# Side-chain changes in a minibinder against YwiB

The target is the putative beta-barrel protein YwiB from Clostridiaceae.

Target sequence: MKNVLLRIEGTQKSFDGEENTIELVTEGKLYQKENALYLVYEESEISGLEGCTTTLKVSKDRVSMRRFGTAHSEIIFEKGRRFSTSYHTPYGDFRMEILTREMEANISDTNKGDITIEYNISLQGMIESKNRLNIRIM

Starting binder, the first reference: MQILRIRLSRKTAELIAKVKNLKEADEKDGLKILMLKLSVKFKNDPEKQEKFFQKLKKGVEKAFEESGNSEPDYYYIVYKN

Structure prediction before any mutation:
Amino acid sequence: MKNVLLRIEGTQKSFDGEENTIELVTEGKLYQKENALYLVYEESEISGLEGCTTTLKVSKDRVSMRRFGTAHSEIIFEKGRRFSTSYHTPYGDFRMEILTREMEANISDTNKGDITIEYNISLQGMIESKNRLNIRIM
Amino acid sequence: MQILRIRLSRKTAELIAKVKNLKEADEKDGLKILMLKLSVKFKNDPEKQEKFFQKLKKGVEKAFEESGNSEPDYYYIVYKN
Repeated sequence: MKNVLLRIEGTQKSFDGEENTIELVTEGKLYQKENALYLVYEESEISGLEGCTTTLKVSKDRVSMRRFGTAHSEIIFEKGRRFSTSYHTPYGDFRMEILTREMEANISDTNKGDITIEYNISLQGMIESKNRLNIRIM
Repeated sequence: MQILRIRLSRKTAELIAKVKNLKEADEKDGLKILMLKLSVKFKNDPEKQEKFFQKLKKGVEKAFEESGNSEPDYYYIVYKN
């Protein structure tokens, strides 16, 4: 298991054209197992997710993102796949679908580089945003 | 050692500053997607969703003060531990 510096950047363009970006720079851990790359980092007290650990499992055609601790969740990114999950808001639970449009990983032999995922989020069957997630291993 | 950097469009920043809490924000067009991101991030924890929103709102108000009379297209908020 190796110590790495990660930059996790999410850009979201809503249907009204507004674009917003959230970027986290954090220390994490990297290891390989069964032809997959694992990135593990603790969610930050800064972001209000203290006590949660996020694990990214990166395979050739799939990236899974799992959170454990004070919260549990899973999102699976796979090109062309519509992944369904529920999410909780002050109004209750809504059905959220994540359609992965494109996914690319450019990681060197020294385990540095970028994983980029482009996906759409829909809520209750209506497309709400276009999103890009970039994970950089520095 | 973590750095969280947020870039908000001016319209989104103005709406965050204007609304009282996440319940009110859900009724505004420009904040639905931000609410989705907060909901995914803090799944099953509405108190943490609201806590982060209030922290973001304070960051927006500070960014407005620092911009003075200019009206930039984007506002930047940085948190470091």

All structures and binding outcomes here are computed predictions, not measurements.

## R5G

Binder Arg5, in the first strand, pairs backbones with target Glu23 and packs against it. With glycine here, does the binder hold on differently?

Yes, its predicted hold is far weaker, and no reliable pose emerges. Glycine's flexibility probably unsettles the strand.

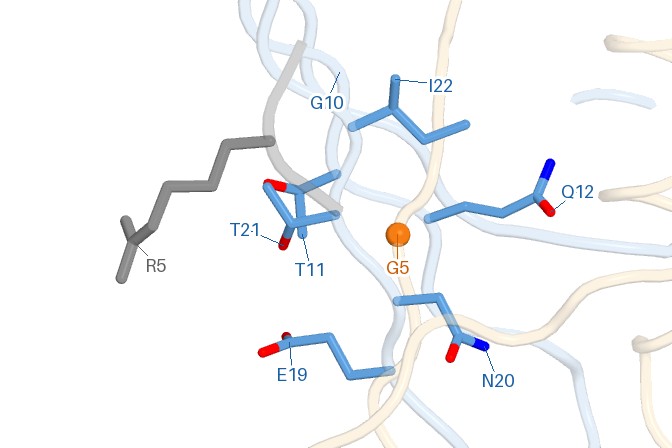
R5G overlaid on the reference pose, with the old side chain gray, the new orange, and target residues, including Glu19 to Ile22, blue. Dashes in these pictures mark polar contacts in a single prediction; only those that persist from model to model count as bonds in the text.

## Q2N and K41F

Binder Gln2 hydrogen-bonds to target Thr26, Ser44 and the Glu42 backbone, while loop residue Lys41 touches target Ser47 and Leu49. Which word describes the predicted consequence for binding?

Decline. Asn2 keeps only the Thr26 bond, and Phe41 meets target Ile22 and Ser47. The binder shifts, losing its Arg7 salt bridge to target Glu19. Asparagine may be too short, though either change could be responsible.

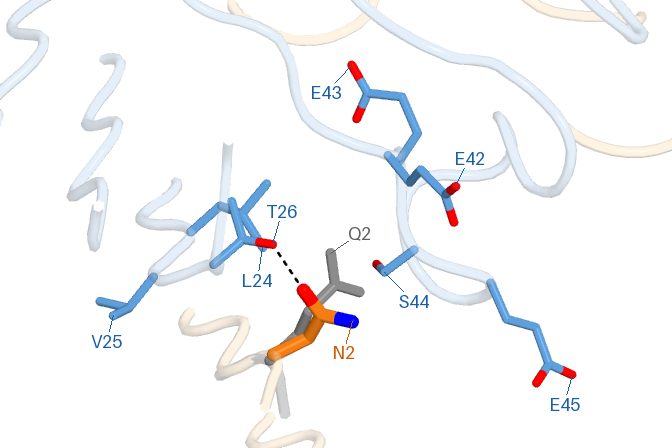
Q2N beside target Thr26, Glu42 and Ser44.

## L8N and I33R

Binder Leu8, in the first strand, rests on target Asn20, and Ile33, in the second helix, on target Gln12, Glu128 and Ser129. Do these changes strengthen or weaken the complex?

They greatly weaken it in the prediction, leaving no dependable pose. Both replace hydrophobic side chains with polar ones, which may disrupt packing.

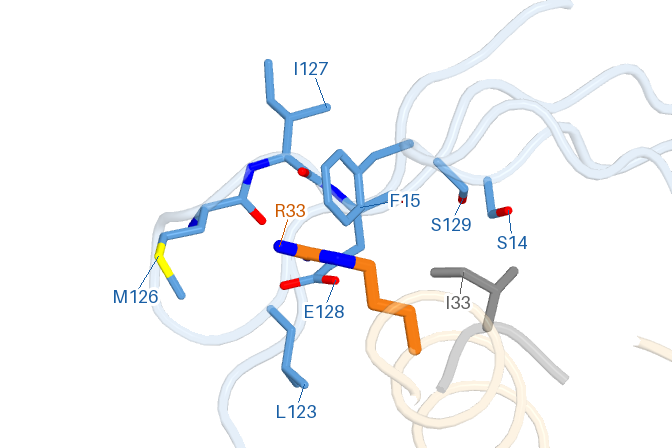
I33R overlaid on the reference pose near target Glu128 and Ser129.

## S9I and Q49N

Binder Ser9, ending the first strand, hydrogen-bonds to target Glu18 and Asn20. Gln49, in the third helix, bonds to the target's His88 backbone. Does this design have better affinity than the reference?

No, predicted affinity is much poorer, and the pose is uncertain. Isoleucine lacks serine's hydroxyl and asparagine shortens the reach, so either could cost a hydrogen bond.

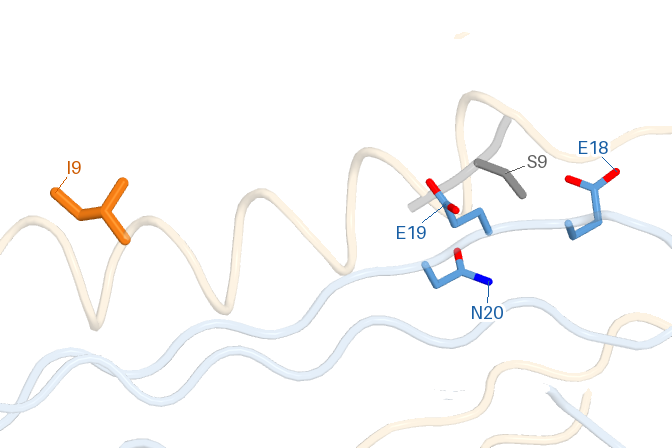
S9I overlaid on the reference pose near target Glu18 and Asn20.

## R7K and F52Y

The binder's strand residue Arg7 forms a salt bridge with target Glu19, and its third-helix Phe52 lies against target Ser47. Will the target be bound less tightly?

Yes, far less tightly in the prediction, with no trustworthy pose. Although both changes are conservative, lysine may miss arginine's geometry, or tyrosine's hydroxyl may fit poorly.

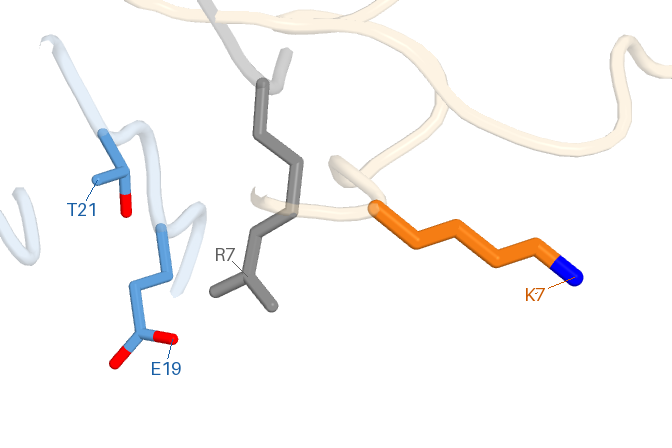
R7K overlaid on the reference pose near target Glu19 and Thr21.

## I3E and L36V

Binder Ile3 pairs backbones with target Val25, and second-helix Leu36 contacts target Tyr87, Leu123 and Glu128. Do these swaps alter the binder's hold?

Yes, it is predicted to hold better, and this design becomes the reference. Glu3 keeps the pairing, Val36 meets target Met96 and Leu123, and binder Pro46 gains target Thr89 and Pro90. The smaller valine may help the helices settle, but this design does not isolate it.

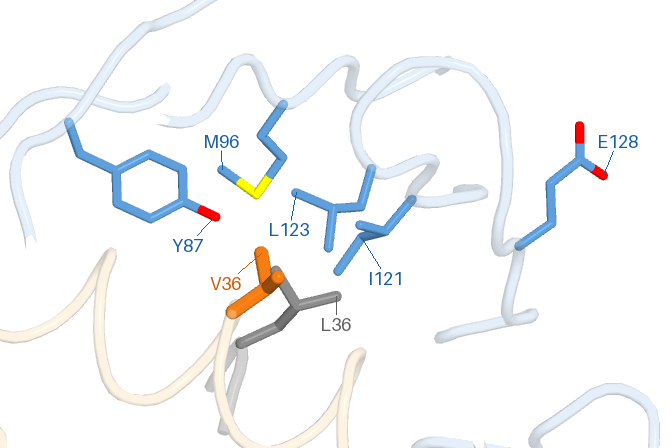
L36V among target Tyr87, Met96 and Leu123.

## R7N and N44V

Binder Arg7 bridges to target Glu19, while loop residue Asn44 touches target His88 and bonds to its backbone. What happens to predicted binding?

Decline, and a steep one. The pose moves, Asn7 retains only its backbone pairing with target Thr21, and Val44 merely grazes the target. Either lost polar interaction could explain this.

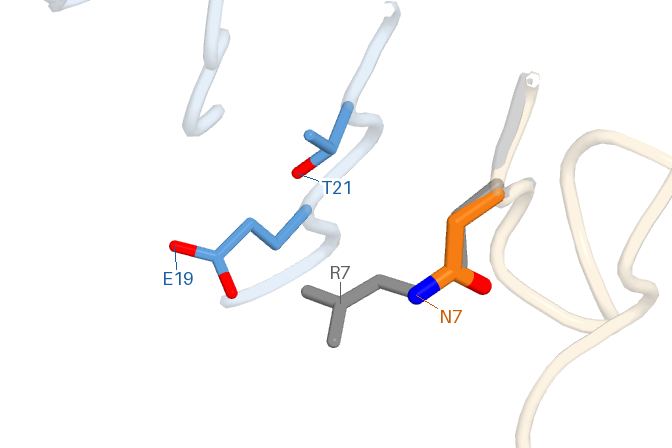
R7N beside target Glu19 and Thr21.

## L4H and P46F

The binder's strand residue Leu4 nestles against target Leu24 and Ile46, and its third-helix Pro46 against target His88, Thr89 and Pro90. Is the complex strengthened or weakened?

The modelled complex is much weaker, with no reliable arrangement. Histidine may be too polar for its hydrophobic neighbours, or phenylalanine too bulky for proline's place.

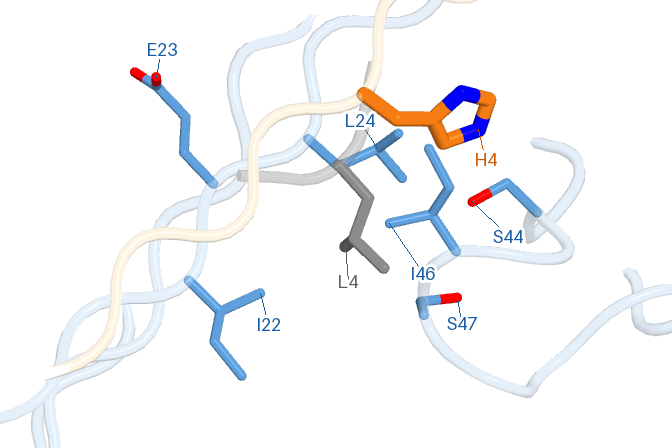
L4H near target Leu24 and Ile46.

## F52Q

Binder Phe52, which touches target Ser47, now changes alone. Does glutamine improve on the reference's affinity?

No, computed affinity is far poorer. Gln52 makes no lasting target contact, and the binder shifts, losing hydrogen bonds to target Ser44 and His88. The ring probably helps position the third helix.

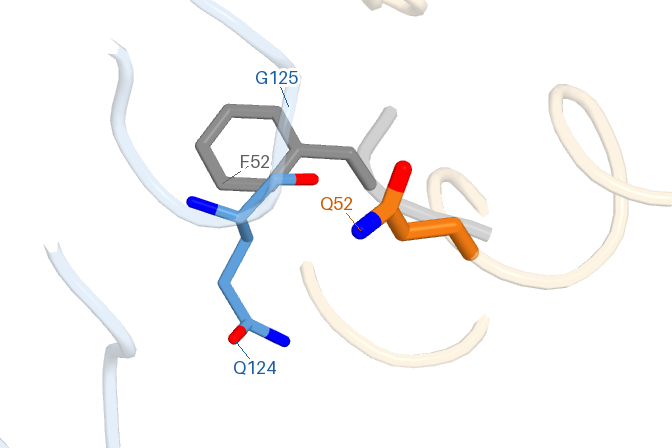
F52Q near target Gln124 and Gly125, with the old binder overlaid on the new pose.

## K11M

Binder Lys11, in the first helix, forms a salt bridge with target Asp16 and leans on target Glu18. Will methionine loosen binding?

Yes, predicted binding is much looser, and the pose is unresolved. A neutral side chain presumably suits this acidic patch less well.

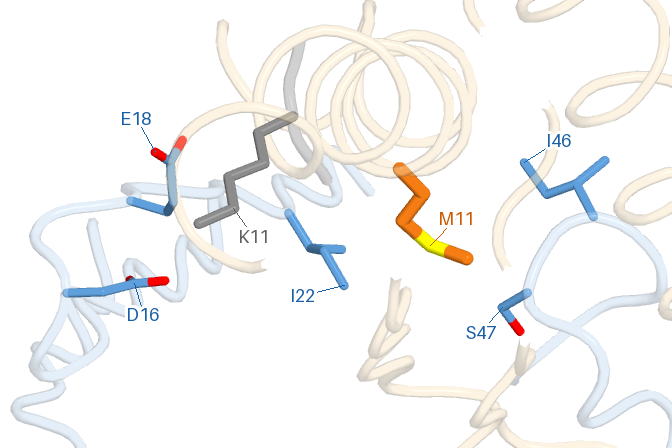
K11M overlaid on the reference pose near target Asp16 and Glu18.

## I6E and D26N

The binder's strand residue Ile6 packs against target Ile22, while its loop residue Asp26 only brushes target Phe94. Does this design grip differently?

Yes, its predicted grip is far weaker, without a settled pose. A charge against hydrophobic Ile22 is the likelier cause, though D26N may contribute.

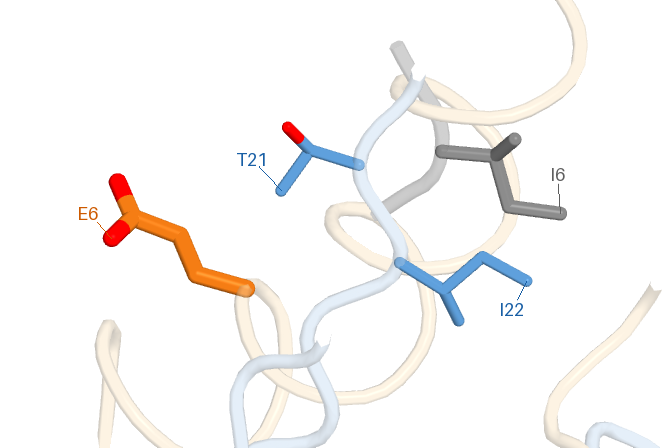
I6E overlaid on the reference pose near target Thr21 and Ile22.

## R5Y

Binder Arg5, lying against target Glu23, now becomes aromatic. What word sums up the expected effect on binding?

Decline, a large one, with no convincing pose. Since glycine also fares badly, arginine's positive charge beside the glutamate may matter along with strand stability.

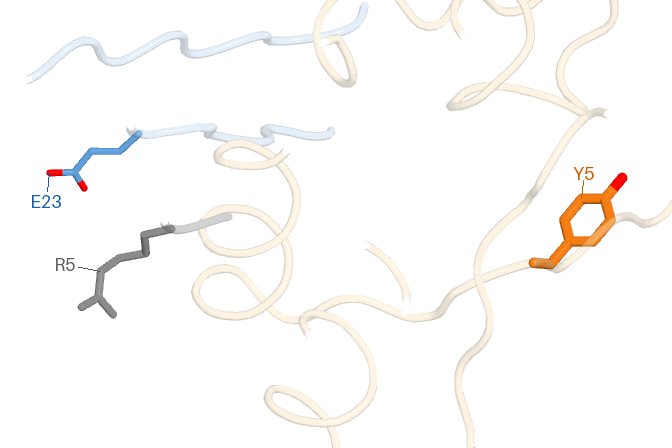
R5Y overlaid on the reference pose near target Glu23.

## K11G

This change removes the binder's Lys11 side chain from target Asp16 and Glu18. Does that strengthen or weaken the complex?

It sharply weakens the predicted complex and leaves the pose uncertain. Glycine, like methionine, removes the charge, and it may also destabilize the helix.

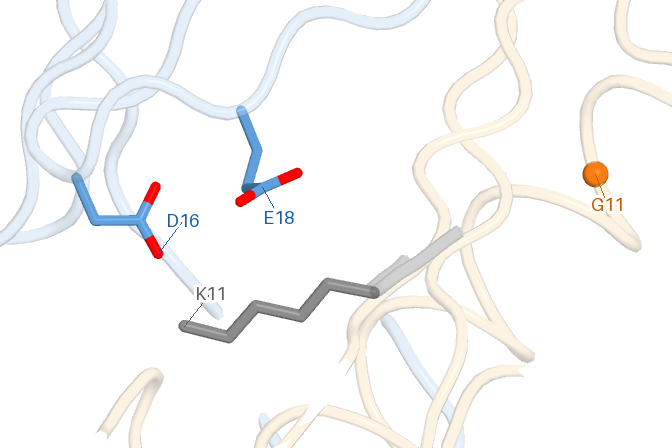
K11G overlaid on the reference pose near target Asp16 and Glu18.

## K43I

The binder's loop residue Lys43 touches target Ser73 and Tyr87 and hydrogen-bonds to target Thr85 and the Ser86 backbone. Does isoleucine give better affinity?

Yes, predicted affinity improves, making this the reference. Ile43 lies against target Gly48 and Leu49, binder Leu38 gains target Met96, and binder Lys48 bonds to the target's Glu50 backbone. Better hydrophobic packing is a plausible reason. The Lys11 salt bridge disappears, so that bond alone may not explain lysine's value there.

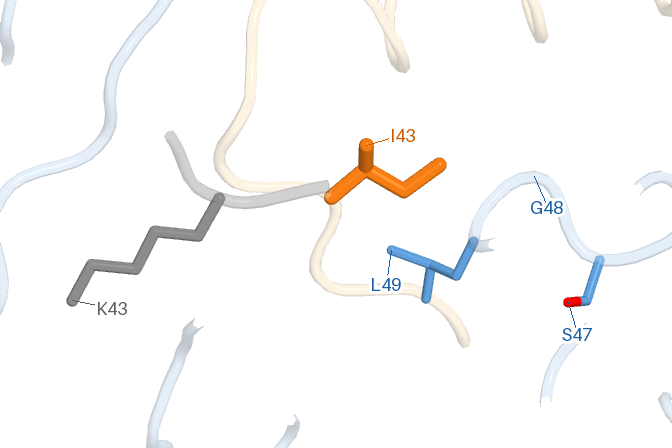
K43I near target Gly48 and Leu49, with the old binder overlaid on the new pose.

## E3I

Binder Glu3 pairs backbones with target Val25. Will the target be held less tightly with isoleucine restored?

No, about equally tightly in the prediction, so the reference keeps Glu3. The pairing persists with either side chain, suggesting that L36V supplies the earlier gain.

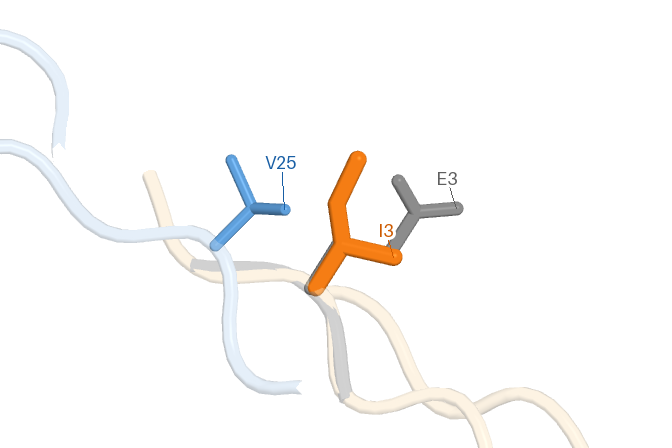
E3I beside target Val25.

## K37F and K41L

Binder Lys37, in the second helix, scarcely reaches target Ile22. Binder Lys41 bridges to target Glu43 and touches Ser47, but sits near the target's positively charged Arg67. Does replacing both lysines alter the hold?

Yes, the predicted hold improves, and both changes are kept. Phe37 has no stable target contact, while Leu41 packs against target Ile22 and Ser47 and bonds through its backbone to Arg67. Binder Ser39 and Phe42 gain contacts with target Gly10 and Tyr119, respectively. Relieving charge repulsion may help, although neither change is tested alone.

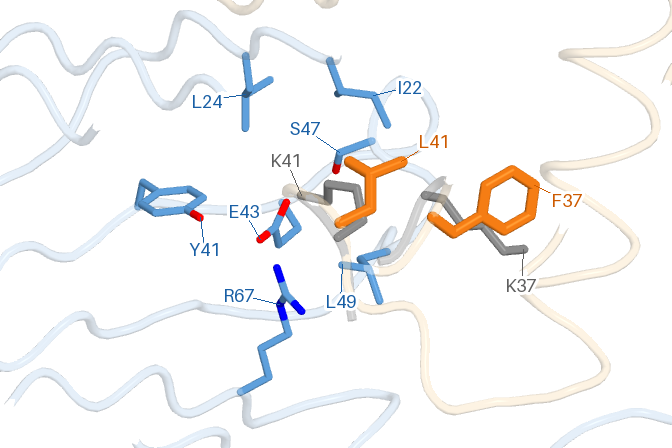
K41L and K37F with target Ile22, Glu43, Ser47 and Arg67.

## What this target wants from a binder

The best design carries I3E, L36V, K37F, K41L and K43I, and is predicted to bind far better than the start.

Final sequence: MQELRIRLSRKTAELIAKVKNLKEADEKDGLKILMVFLSVLFINDPEKQEKFFQKLKKGVEKAFEESGNSEPDYYYIVYKN

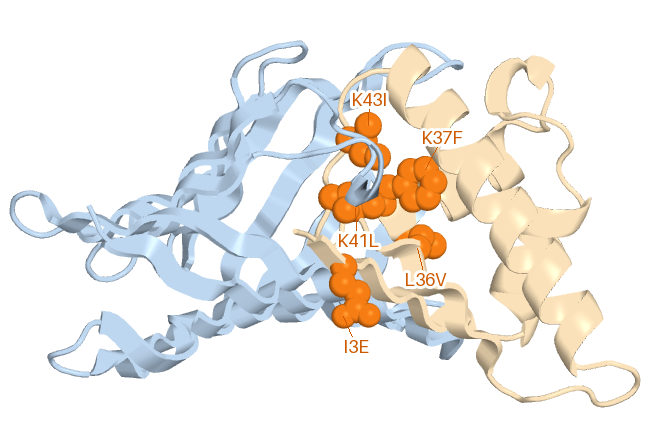
The final complex, with the target pale blue, the binder pale orange and the changed side chains as orange spheres.

The predictions favor a binder strand paired with target Thr21, Glu23 and Val25. Along it, they prefer hydrophobic Leu4 and Ile6 against target Leu24, Ile46 and Ile22, while Arg5, Arg7, Ser9 and nearby Lys11 face acidic target residues. The evidence is cleanest for positions 5 and 11, each changed alone. Position 3 accepts glutamate or isoleucine.

They also favor a hydrophobic stretch in the binder: Leu38 against target Met96 and Leu123, Val40 and Leu41 against Ile22, Phe42 against Met65 and Tyr119, and Ile43 against Leu49. Of these, only Ile43 is tested by itself. Beyond that stretch, binder Asn44, Pro46 and Gln49 engage target His88, and position 52 prefers phenylalanine.

The predictions argue against removing positive charge at binder positions 5 and 11, and against glutamine at 52. More tentatively, they discourage making the strand's hydrophobic residues polar, shortening hydrogen-bonding side chains, and placing lysine beside target Arg67.